Side-chain requirements of a nanobody modelled against a DUF7684 protein

The target is a DUF7684 domain-containing protein from Burkholderiales, possibly one domain of a longer chain. The site comprises a strand and neighbouring helices and loops, which the binder, a 125-residue nanobody, meets mainly with CDR2 and CDR3. All structures and binding effects described here are computed rather than measured.

Target sequence: MSYSGKIVLFSASGYRPERDDVFLRDLLAARIELFCAVGVDAEKWEDALDWICIGEDELGEYVIVTTAHKDESLAEVVAFAEAFETRVPHSVQVVHR

Starting nanobody: QVQLVESGGGSVQAGGSLRLSCAASGRTDSIATMAWFRQAPGKERENVAVIFGLGNPTYYAESVKGRFTISRDNAKNTVYLQMNSLKPEDTAVYYCAAGTRLTVLAIYPEGYDYWGQGTQVTVSS

A model of the two together, with the target as the first chain:
């Protein structure tokens, strides 16, 4: 699956490592620049991608800017992501999980 | 033009706490992002924490996550860094920075237009 450099993750049912870690590793592999989590477990989503970026035994130096939006609507978070400047321009891609 | 003045640095034993403050003055309505960076002797300046927009959301370097909290008092144009469970490895000069953009460069020094003079934090074993 091809990912934009700006991802807004709308979480309807929460973060589940067995389902979701492959998706998060795919985002790192795609070298996305911004990840904004909104909805259920937004902070857990943020933490999970941060840990994946660090890589337990790798010297992976690529860092994704991650944000958690506990009190904002999807539309507000999309607007935040649209205004966020990345190294190259990206459209915002909303991913539902 | 924005001016940043840090305060709250000092010496503390390992396990202790300190609270840094960064007061912004001047054209503060142009500030979109504020951050704390630190530089230990012989090392490069590294990001500690970032606060985007009006105090939500935040970003933390992994080495401080769970121990440090960045916050903002918009009425005072002041950003704080609450540092708990301090370790000798946290010893550094801490710098406040302010930028005019929401940007992924906020985790790097080049994302910032304004800097304070720094405040020393020393953590003894």

Numbering is sequential along each chain, with no antibody scheme applied. The starting design is the first running best, and each candidate is made from and compared with the running best.

1. V104L lengthens a CDR3 valine that packs against target E33, V65, F84 and T86 and hydrogen-bonds to E85, backbone to backbone. With this substitution, predicted binding goes down. Leucine keeps these contacts and also reaches target R87, so the contacts do not explain the loss.

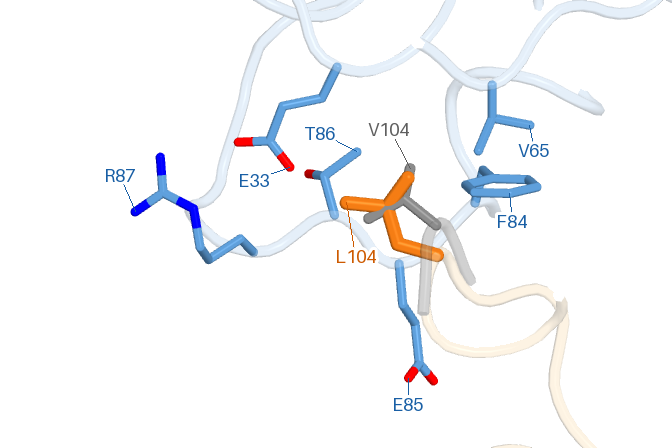
V104L beside target E33, V65 and F84 to R87, with the old side chain gray, the new one orange and target residues blue. Here and below, any dashes link polar atoms that lie close in one sampled model; a bond that most other predictions lack is treated as absent in the text.

2. V104N puts an amide in place of the same valine, next to target V65 and F84. The model says this weakens the interface. Asparagine hydrogen-bonds to target E33 but no longer packs against T86. The new bond probably cannot repay the cost of removing water from a polar group in partly nonpolar surroundings.

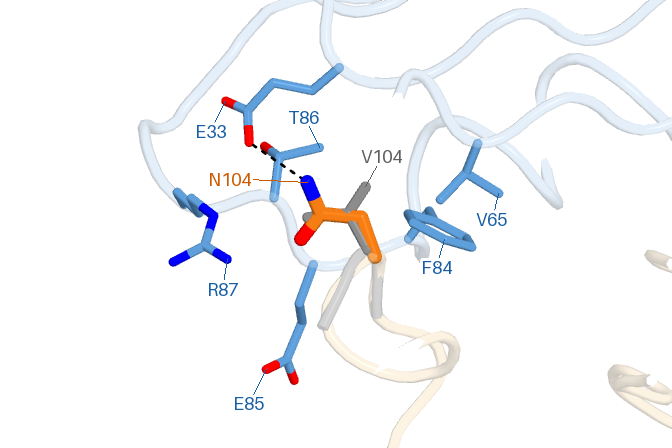
V104N among target E33, V65, F84, E85, T86 and R87.

3. L105Y replaces a CDR3 leucine lying against target R87. It makes predicted binding stronger, and the candidate becomes the running best. Tyrosine touches both R87 and E85, while binder T103 now hydrogen-bonds to the E85 side chain and binder R101 stops packing against it. An aromatic ring plausibly offers arginine's flat, charged end a better surface than leucine does.

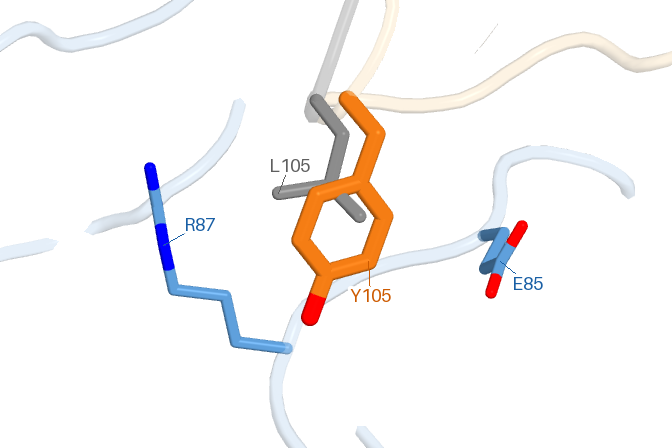
L105Y with target E85 and R87.

4. L102V shortens a CDR3 leucine that rests on target F80 and F84 and pairs its backbone with E85. When this substitution is made, predicted binding falls. Valine retains those partners, although binder T103's hydrogen bond shifts to the E85 backbone. The shorter side chain may cover the aromatic rings less fully.

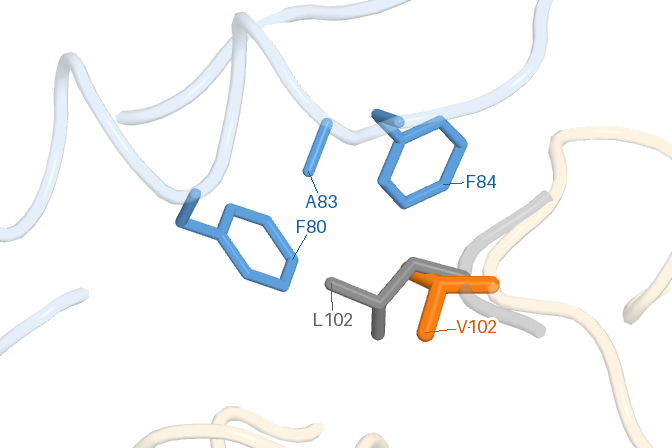
L102V near target F80, A83 and F84.

5. V104S exchanges the valine touching target E33, V65, F84 and T86 for a small polar residue. According to the model, the interface is greatly weakened. Serine hydrogen-bonds to E33 but loses V65 and T86, and binder T103 again switches to the E85 backbone. As with asparagine, a polar bond seems a poor exchange for nonpolar packing.

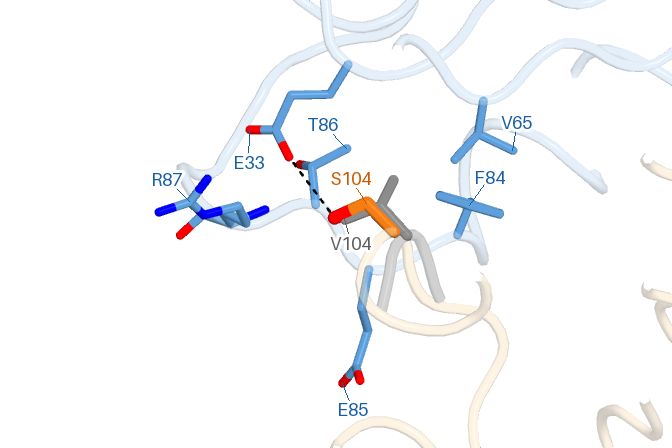
V104S with target E33, V65, F84, E85, T86 and R87.

6. T103V swaps a hydroxyl for a methyl group on the CDR3 threonine that touches and hydrogen-bonds to target E85. This makes predicted binding much weaker, and the nanobody can no longer be placed reliably. Since the two side chains are similar in shape, the missing hydrogen bond is the likely cause.

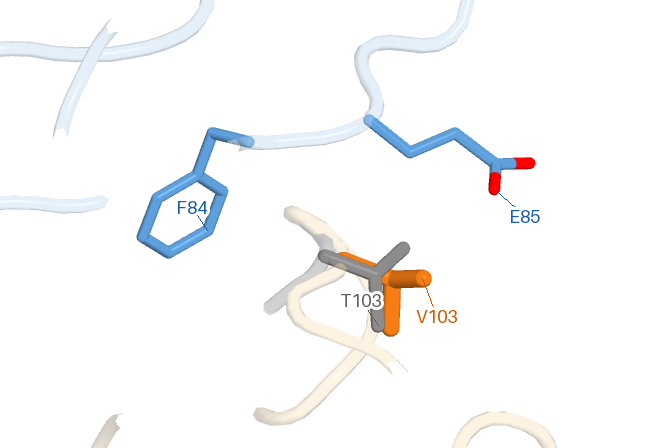
T103V beside target F84 and E85.

7. F52M and L54F alter CDR2 together. Binder F52 lies against target V65, T67, F80 and F84, and binder L54 against E72, E76 and F80. With both substitutions, predicted binding drops sharply. Methionine loses V65, and the new phenylalanine only grazes E72. Poorer packing probably explains the result, but the two effects cannot be separated.

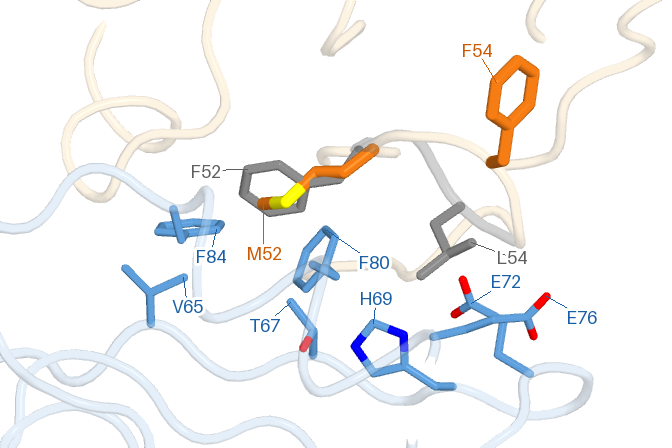
F52M and L54F with target V65, T67, H69, E72, E76, F80 and F84.

8. P57Y replaces a CDR2 proline resting on target T67 and H69, while Y105N removes the ring beside target E85 and R87. The model indicates a far weaker interface and settles on no dependable arrangement. Added bulk at 57, lost aromatic surface at 105, or both could be responsible.

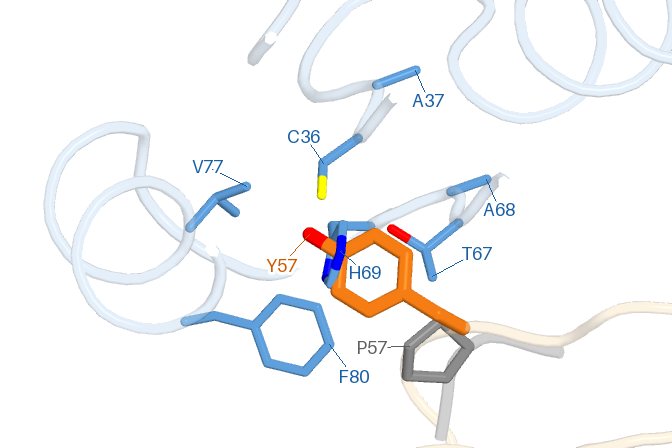
P57Y laid onto the earlier design's pose, with target C36, A37, T67, A68, H69, V77 and F80.

9. G53P changes a CDR2 glycine that just brushes target F80, and V104Y enlarges the valine against target E33, V65, F84 and T86. The pair makes predicted binding stronger, and this candidate, which retains Y105, becomes the running best. Proline still only brushes F80. Tyrosine gives up T86 but adds packing against V63 and R87 and a hydrogen bond to the V63 backbone, while binder T103 now bonds to the E85 backbone. The ring may combine broad packing with a well-placed hydroxyl, and proline may stiffen CDR2, but neither substitution is tested alone.

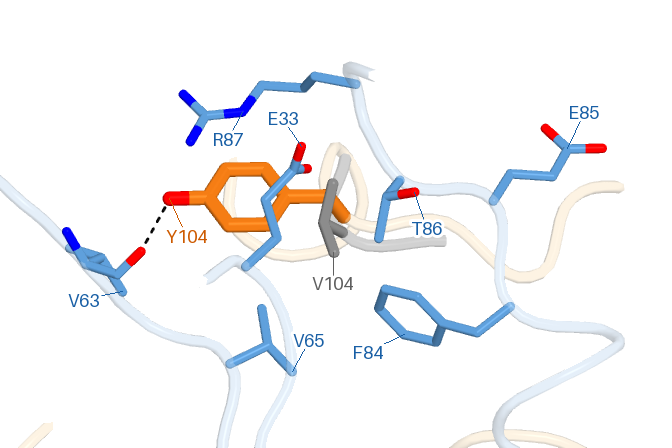
V104Y among target E33, V63, V65, F84, E85, T86 and R87.

10. F52I removes the CDR2 ring that spans target V65, T67, F80 and F84. If this substitution is made, predicted binding declines steeply, and the modelled complex is too uncertain to yield contacts. Hydrophobicity alone seems insufficient here, as a branched side chain probably cannot bridge the strand and the target's phenylalanines like a flat ring.

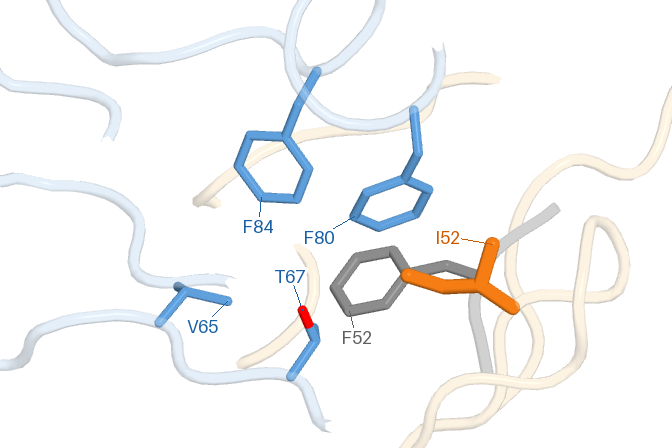
F52I with target V65, T67, F80 and F84.

11. Y105D replaces the tyrosine against target R87 with an acid. The model finds the interface severely weakened and gives no trustworthy placement. Although aspartate could in principle pair with arginine, it offers little packing surface and may be repelled by nearby target E85.

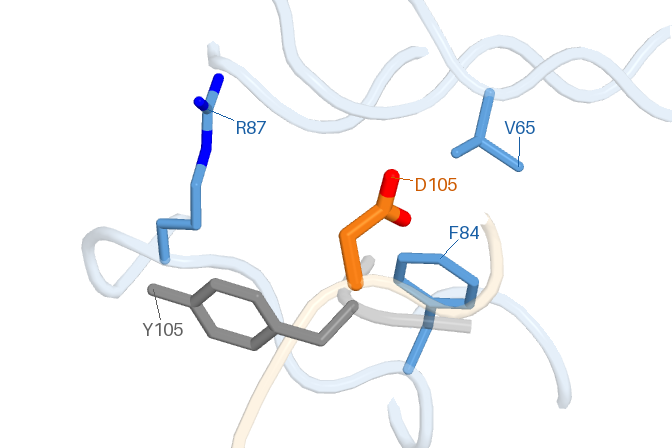
Y105D laid onto the earlier design's pose, with target V65, F84 and R87.

12. L102V is tried in the present running best, where the leucine touches target A83 as well as F80 and F84. It again makes predicted binding weaker. Valine keeps the phenylalanines and the backbone bond to E85 but loses A83. A decline in both backgrounds suggests that leucine's reach matters.

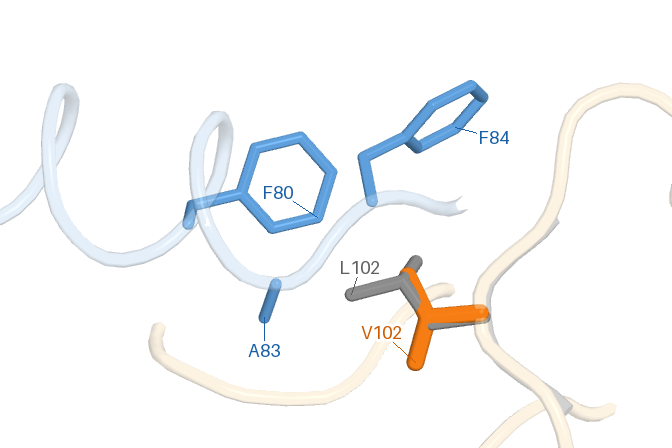
L102V beside target F80, A83 and F84.

13. P57H substitutes the proline lying on target T67, H69 and F80. With histidine there, predicted binding goes down markedly. The new residue keeps those partners and hydrogen-bonds to target H69 and E72, but binder F52 loses V65 and T67, and binder L54 loses F80. The larger, less constrained residue appears to gain its polar bonds by unseating the rest of CDR2.

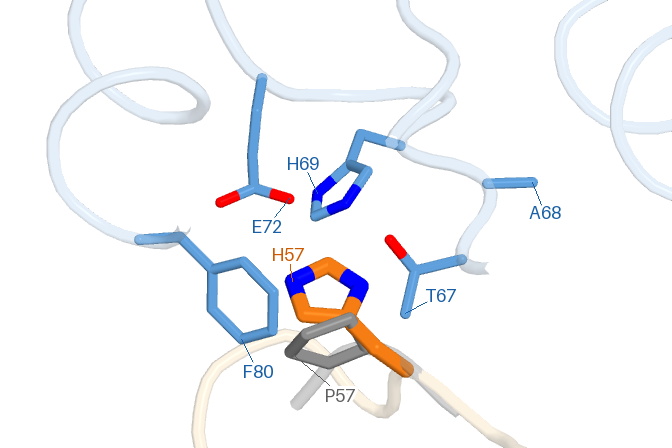
P57H with target T67, A68, H69, E72 and F80.

14. T103E replaces the threonine that hydrogen-bonds to the backbone of target E85. The model says this weakens the interface greatly, leaving the nanobody's position unresolved. Like valine, glutamate lacks the hydroxyl, and it probably adds repulsion from E85.

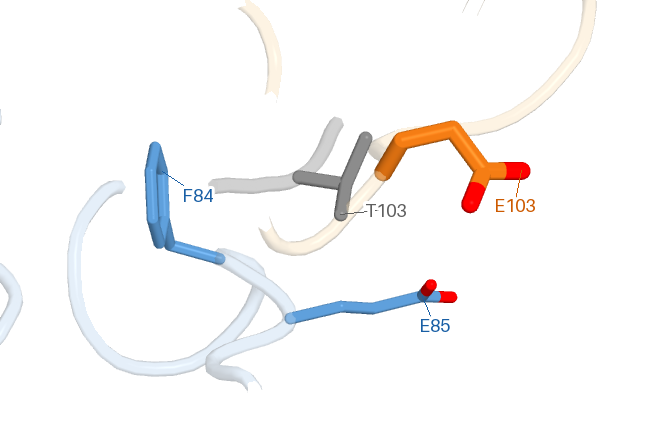
T103E laid onto the earlier design's pose, with target F84 and E85.

15. G55S adds a side chain to a CDR2 glycine in marginal contact with target E72. It makes predicted binding weaker. Serine packs against E72 and hydrogen-bonds to it, so the contacts leave the decline unexplained. The loop may need a backbone shape that glycine adopts more easily.

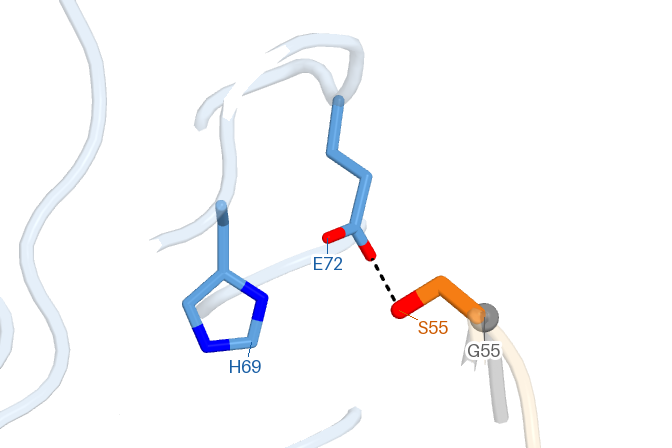
G55S near target H69 and E72.

16. I107V trims a CDR3 isoleucine touching target V63 and V65. After this substitution, predicted binding stays about the same, and the running best is kept. Valine loses V63 and only skims V65, suggesting that this packing contributes little.

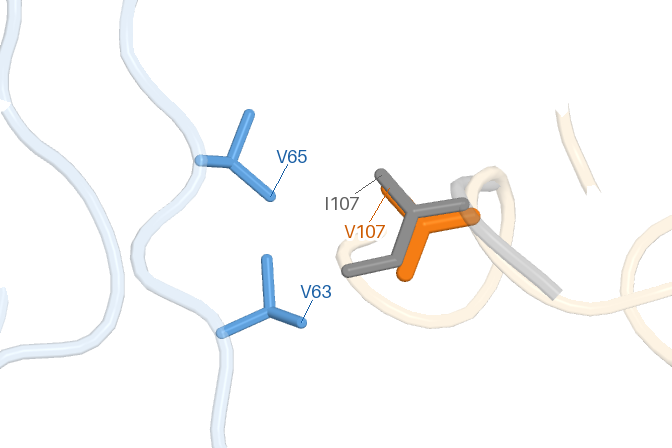
I107V with target V63 and V65.

The best design overall is candidate 9, which carries G53P, V104Y and L105Y. Its predicted binding is far better than that of the starting nanobody, and its interface is modelled with confidence.

Final nanobody: QVQLVESGGGSVQAGGSLRLSCAASGRTDSIATMAWFRQAPGKERENVAVIFPLGNPTYYAESVKGRFTISRDNAKNTVYLQMNSLKPEDTAVYYCAAGTRLTYYAIYPEGYDYWGQGTQVTVSS

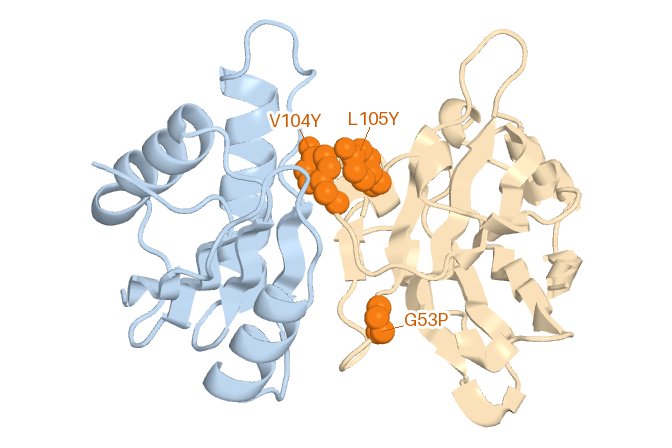
The whole final complex, with the target pale blue, the binder pale orange and side chains that differ from the start shown as orange spheres.

For this target, the predictions favor close nonpolar packing over V65, T67, F80 and F84. On the binder, that means an aromatic ring at 52, a compact proline at 57 and leucine rather than valine at 102. They also favor a CDR3 that follows the loop around target E85, with backbone bonds from 102 and 104 and a threonine hydroxyl at 103. Tyrosine at 105 suits target R87, and tyrosine at 104 extends to target V63, though its benefit is seen only together with P53. Glycine is preferred to serine at 55, while 107 tolerates valine. Binder K65 forms modelled salt bridges to target E46 and D50, but their importance is untested.

The predictions disfavor acids at binder 103 and 105, and small polar residues or leucine at 104. They also argue against pursuing hydrogen bonds for their own sake, since every candidate that gains one to target E33 or E72 is predicted to bind less well.